Mutating a minibinder against a bacterial protein

The target was the mycothiol maleylpyruvate isomerase N-terminal domain-containing protein of Actinopolymorpha pittospori.

Target sequence: MNVLGAVLKAKYDYPNLLALRAGTERHPDLSWTAAGYAAHLADTLRLWSERLVGAYVSGVVDVVPCDPDLLAQVRGYNQMSVGAVLWSVEEAANSWIEAAPEAIKNNVVLRVVTGPGDSPRRW

Starting binder: MTDKEKIDELLELAEEKLEEVGEDGIESYIQGQINFVYAVFLSARASSSTARRLRSVFRRIRRFL

Structure prediction before any mutation:
């Protein structure tokens, strides 16, 4: 399955799966609730969509890595409701579907900047 | 297929996609995380060994953000 098919499947399947499972429960051995991990996926989709569009539209190819633990803390992954998370996934999936494939098709290259002298990582 | 078997299959798919992530691998990264999150949805009552595997896969996911 290509990435677009996978994003579409998540957009349509996650609401049923999360509603059928206790999405705000946290397994004792995991850092976040199930909804929290879905919120992280939404932020991943949004962040990379924005990075790709920035490069494609504006030529801004340098991106700074993001700390997932800081995202979880600031955005409240463990406190987000299932409804808010599902909405966030749907909106992030829609943004990806509309914007990211064109940038990827045109071989946009991103450089992840981790500090002075760091080797770039192409995406 | 049991929940454990579904979780194991999804994590195997996630790991495969995360191994394909390289300099040109954002599509594989997104696919890997989607499969991982599916596995998490099924994992409310997972064993500690399954939960440790989930943590291991997420450790790989976080490297690419």
């Amino acid at each position: 399955m290509n990435v677009l098919g996978a994003v579409l499947k998540a957009k349509y399947d996650y609401p049923n799966l999360l509603a059928l499972r206790a999405g705000t429960e946290r397994h004792p051995d995991l850092s976040w609730t199930a909804a929290g991990y879905a919120a992280h996926l939404a932020d991943t989709l949004r962040l990379w969509s924005e990075r790709l569009v920035g490069a494609y539209v504006s030529g801004v190819v340098d991106v700074v890595p993001c700390d997932p633990d800081l995202l979880a803390q600031v955005r409240g992954y463990n406190q987000m409701s299932v409804g808010a998370v599902l909405w966030s996934v749907e909106e992030a999936a829609n943004s990806w579907i509309e914007a990211a494939p064109e940038a990827i098709k045109n071989n946009v290259v991103l450089r992840v900047v981790t500090g002075p002298g760091d080797s770039p990582r192409r995406w | 297929m049991t929940d454990k078997e579904k979780i194991d299959e999804l994590l195997e798919l996630a790991e495969e996609k995360l191994e394909e992530v390289g300099e040109d691998g954002i599509e594989s990264y997104i696919q890997g995380q989607i499969n991982f999150v599916y596995a998490v949805f099924l994992s409310a009552r997972a064993s500690s060994s399954t939960a440790r595997r989930l943590r291991s896969v997420f450790r790989r996911i976080r490297r690419f953000l």

All structures and binding effects here were computed, and none was measured.

The first trial was E23M/Y29F. Binder E23, in helix 1, grazed target R122, while Y29, in helix 2, lay against target T44 and W48. Predicted affinity fell relative to the parent, the best design so far. M23 made only glancing contacts and F29 added target W123, but binder Q33 lost hydrogen bonds to target H40 and the L41 backbone, a possible cost.

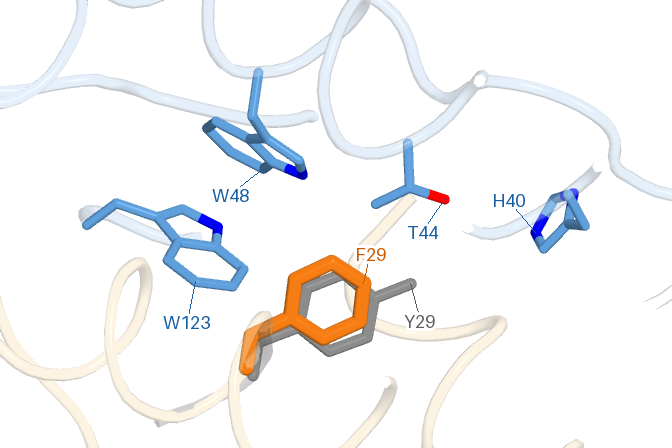
Y29F beside target H40, T44, W48 and W123, with the old side chain gray, the new one orange and target residues blue. Throughout, dashed lines are the polar contacts of just the one model drawn; the text goes by what most predictions agree on, which may be fewer bonds.

Next came Y38E/L65M. Y38, in helix 2, touched target K9, Y14 and L17 and hydrogen-bonded to D13; the terminal L65 rested against target H40, T44, L47, C66 and P68. The modelled complex appeared more stable, and this variant became the parent. M65 kept the leucine's contacts, including backbone hydrogen bonds to target R51 and C66. E38 formed a salt bridge with target K9, a plausible but unisolated source of the gain.

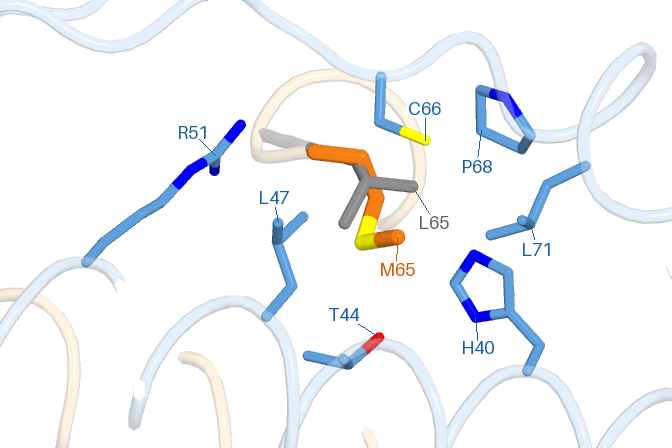
L65M with target H40, T44, L47, R51, C66, P68 and L71.

A46S/M65F changed that terminus again, along with a loop alanine whose backbone hydrogen-bonded to target H27. Predicted binding worsened. S46 kept the bond, and F65 reached further, to target D43 and L71. The contacts did not explain the decline.

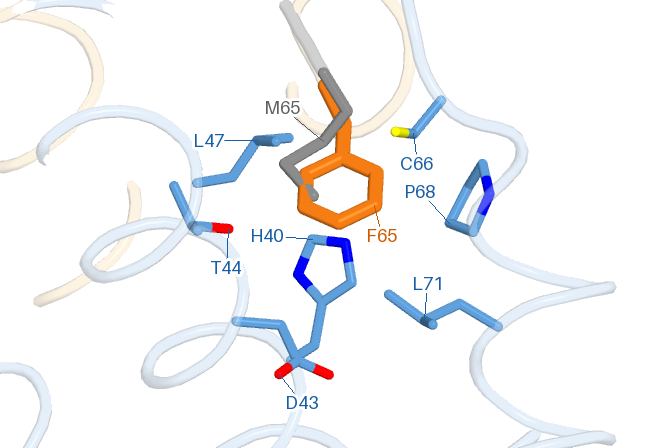
M65F among target H40, D43, T44, L47, C66, P68 and L71.

F58D/I61N altered helix 3, where F58 met target W32, Y37 and H40, and I61 brushed H40. The pair was predicted to be strongly affinity-reducing. D58 hydrogen-bonded to target Y37 but left W32 and H40, and N61 had no lasting contact. A small carboxylate was probably a poor substitute for a ring among aromatic neighbours.

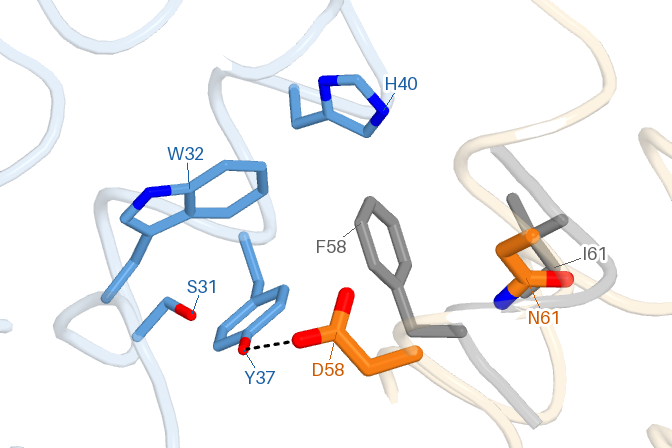
F58D/I61N near target S31, W32, Y37 and H40.

S48K/M65Y replaced a helix 3 serine hydrogen-bonded to target D29, and the methionine beside target C66 and P68. This variant was expected to bind about as well as the parent, which was retained. K48 made a salt bridge with target D29 and Y65 added L71, while binder R62 lost its bridge to target D67. Gains and losses may have cancelled.

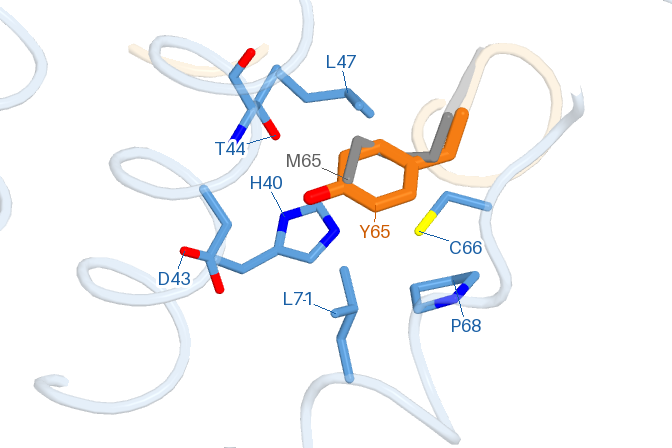
M65Y among target H40, D43, T44, L47, C66, P68 and L71.

In I26W/R63Q, the helix 2 isoleucine had touched target W48, W96, I104 and W123, and the backbone of R63 had bonded to target R121. The binder was predicted to be on par with the parent and was not kept. W26 gained target L52, A103 and a hydrogen bond to the V108 backbone but left W123, while Q63 lost the R121 bond. This hydrophobic patch apparently had room for a larger residue.

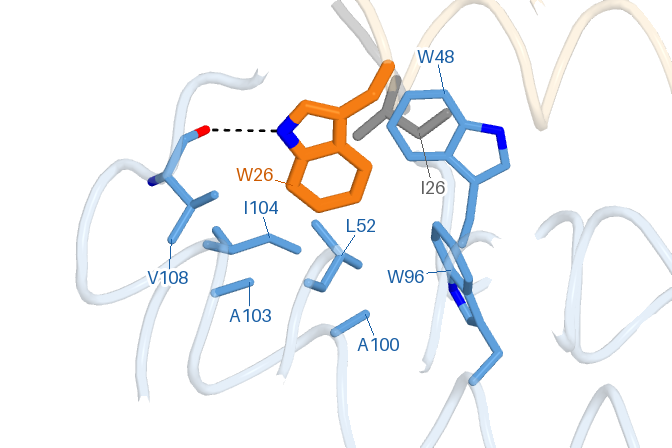
I26W with target W48, L52, W96, A100, A103, I104 and V108.

I30L/Q31M changed neighbours in helix 2: I30 contacted target V3, L45 and W96, and Q31 contacted N2 and V3. Computed affinity stayed level, and the parent stood. Both replacements kept the same partners, suggesting that side chains of similar size could do this packing equally well.

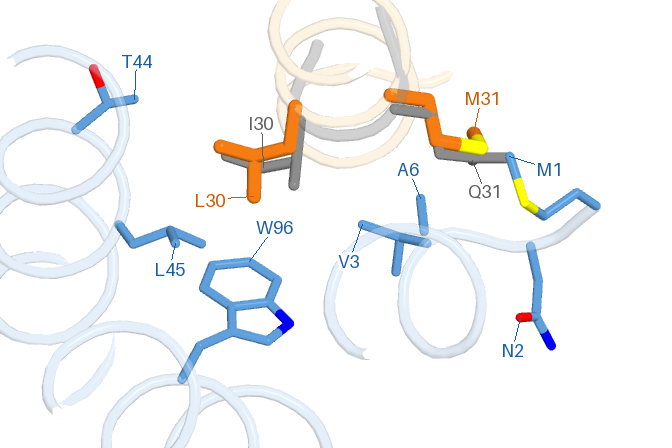
I30L/Q31M with target M1, N2, V3, A6, T44, L45 and W96.

E27Q/R63P followed. E27, in helix 2, leaned on target V3 and I104, and R63 supplied its backbone bond to target R121. The predicted complex appeared less stable than the parent's. Q27 lost target I104, and P63 made no persistent contact. Since R63Q had shed the same bond without net harm, the likelier causes were the change at 27 or proline straining helix 3.

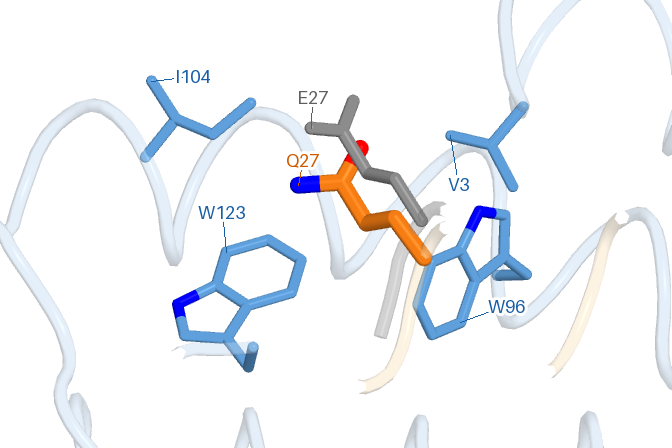
E27Q near target V3, W96, I104 and W123.

Q33S/L54A shortened residues in helices 2 and 3. Q33 hydrogen-bonded to target H40, T44 and the L41 backbone, while L54 sat against target L30. Modelled binding worsened sharply. S33 only skimmed target L41, and A54 only skimmed L30. Both were probably too short to fill their sites, though their shares of the loss could not be separated.

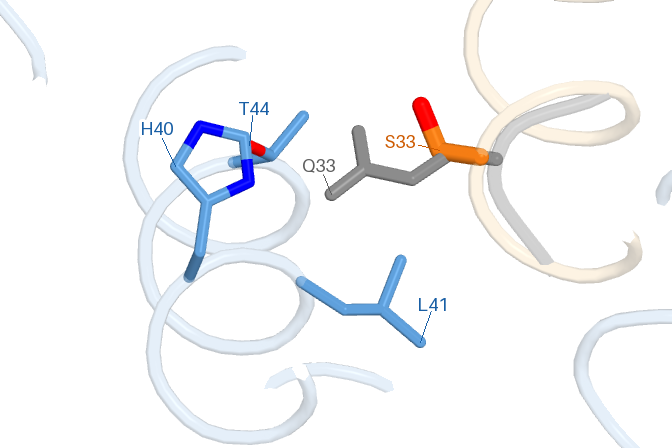
Q33S beside target H40, L41 and T44.

The next pair was F41P/S43N. F41, late in helix 2, covered target Y14, L17, L18, A34 and A38; the loop residue S43 lightly touched target H27 and L30. The prediction classed this mutant as strongly affinity-reducing. N43 remained peripheral, while P41 kept only target L17 and A34. Proline offered less hydrophobic surface and, lacking an amide hydrogen, may also have disturbed the helix.

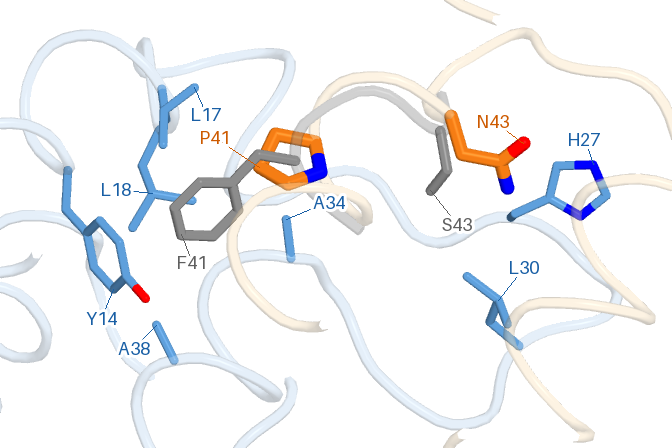
F41P/S43N with target Y14, L17, L18, H27, L30, A34 and A38.

S47N/I61L involved marginal contacts, the loop serine with target H27 and the isoleucine with target H40. The variant was predicted to bind about as avidly as the parent and was set aside. N47 still grazed target H27, and L61 had no regular partner. Notably, binder Q33 lost its hydrogen bonds here, suggesting that they were not indispensable.

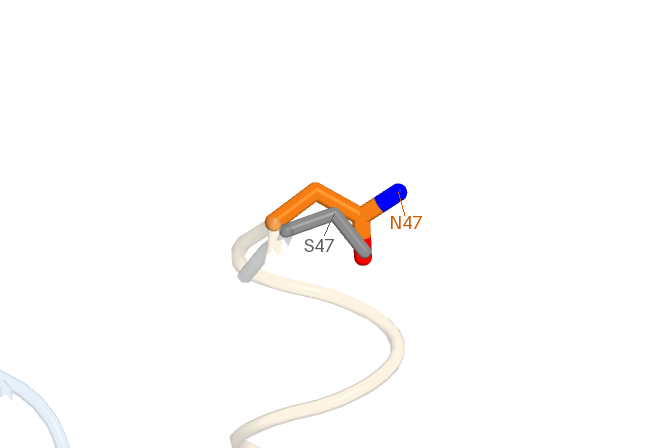
S47N, with no target residue close enough to be drawn.

E27T/E38R replaced the glutamate against target V3 and I104 and the one paired with target K9. The binder was predicted to be far looser than the parent. T27 exchanged target I104 for W123. R38 bridged to target D13 but gave up K9 and L17. Placing a positive charge near that lysine may have been costly, although T27 could also have contributed.

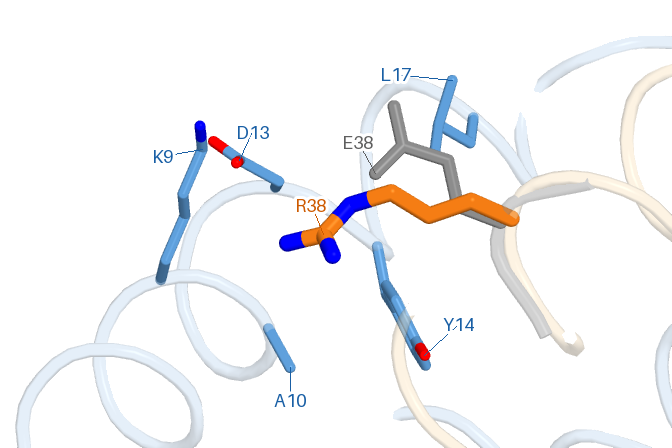
E38R near target K9, A10, D13, Y14 and L17.

V21A/F41I changed a helix 1 valine resting on target W123 and the phenylalanine over target Y14, L17, L18, A34 and A38. Predicted affinity rose, and this variant became the parent. A21 made no sustained contact. I41 kept target Y14, L17 and L18, trading the alanines for R21. Unlike proline, isoleucine preserved that hydrophobic core of contacts and perhaps fitted better than the ring, but neither mutation was tested alone.

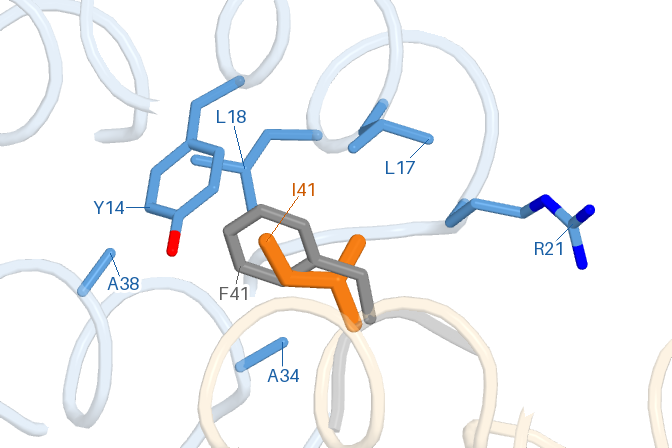
F41I with target Y14, L17, L18, R21, A34 and A38.

In L42I/F58N, the helix 2 leucine had just reached target L17 and R21, and F58 had lain among target W32, Y37 and H40. The computed complex appeared much less stable than the parent's. I42 remained marginal. N58 touched target L30 and hydrogen-bonded to Y37 but, like D58, left W32 and H40. This pointed to lost ring packing, rather than charge alone, as the problem.

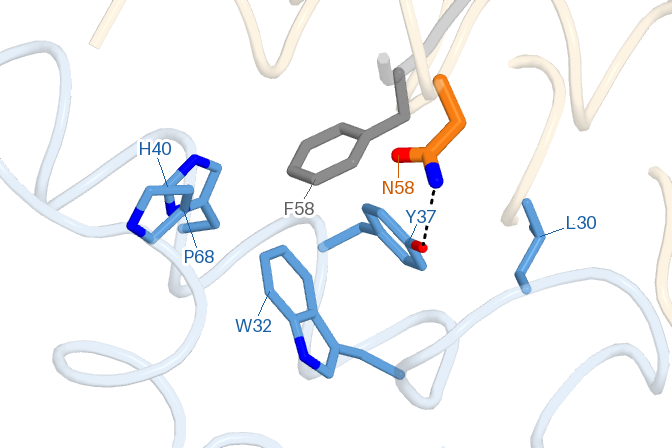
F58N near target L30, W32, Y37, H40 and P68.

I26F/V37N altered helix 2, where I26 met target W48, W96 and W123, and V37 met target Y14, Y37 and A38. Predicted binding worsened. F26 added target L52 and I104, while N37 gained L41 and a hydrogen bond to the A38 backbone. Since tryptophan had been tolerated at 26, burying a polar amide at 37 seemed the likelier cost.

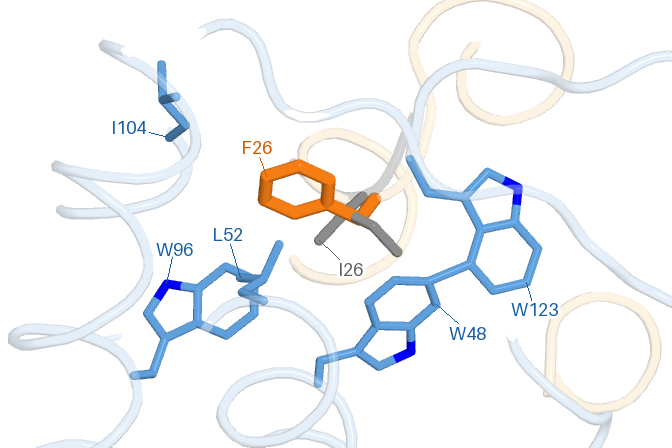
I26F among target W48, L52, W96, I104 and W123.

S43A/M65S changed the serine grazing target H27 and the methionine against target H40, T44, C66 and P68. The pair was computed to be affinity-neutral and was not carried forward. A43 had no steady partner. S65 lost most of the packing yet kept the backbone bonds to target R51 and C66, suggesting that side-chain bulk mattered little here.

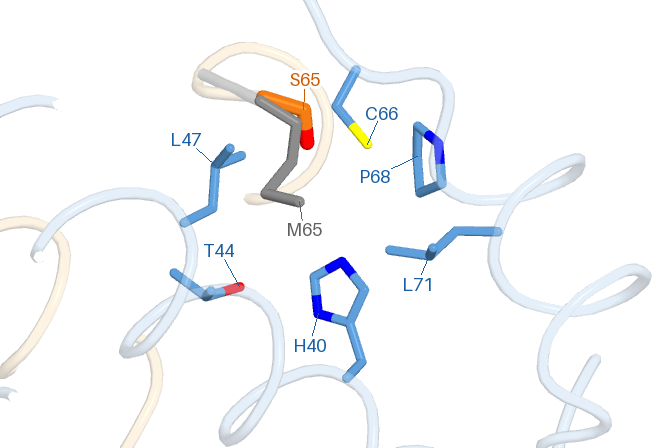
M65S with target H40, T44, L47, C66, P68 and L71.

The best design overall carried V21A/Y38E/F41I/L65M. It was predicted to bind far better than the starting binder, with a confidently modelled interface.

Final binder: MTDKEKIDELLELAEEKLEEAGEDGIESYIQGQINFVEAVILSARASSSTARRLRSVFRRIRRFM

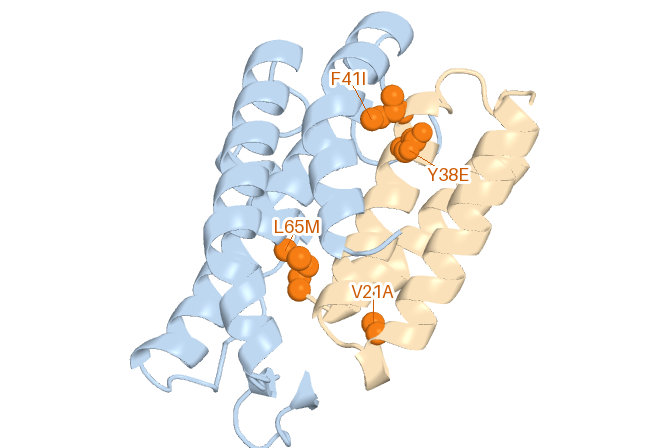
The final complex, with the target pale blue, the binder pale orange and side chains differing from the start shown as orange spheres.

Because mutations came in pairs, preferences at single positions remained inferences. The predictions favored a largely hydrophobic face on binder helix 2: I26 and isoleucine or leucine at 30 by target W96, the unmutated I34 by target A6, V7 and A10, V37 between target Y14 and Y37, and I41 against target Y14, L17 and L18. On the same helix, they favored glutamate at 38 opposite target K9, glutamate at 27, and a glutamine at 33 long enough to reach target H40, L41 and T44.

In helix 3, the predictions favored the F58 ring against target W32, Y37 and H40, with L54 covering target L30. Position 65 kept its backbone bonds to target R51 and C66 with every side chain tried, and extra bulk there brought no evident benefit. The changes to avoid, judging by the predictions, were small polar residues at 37 or 58, shortening 33 and 54 together, arginine at 38, and proline at 41 or 63.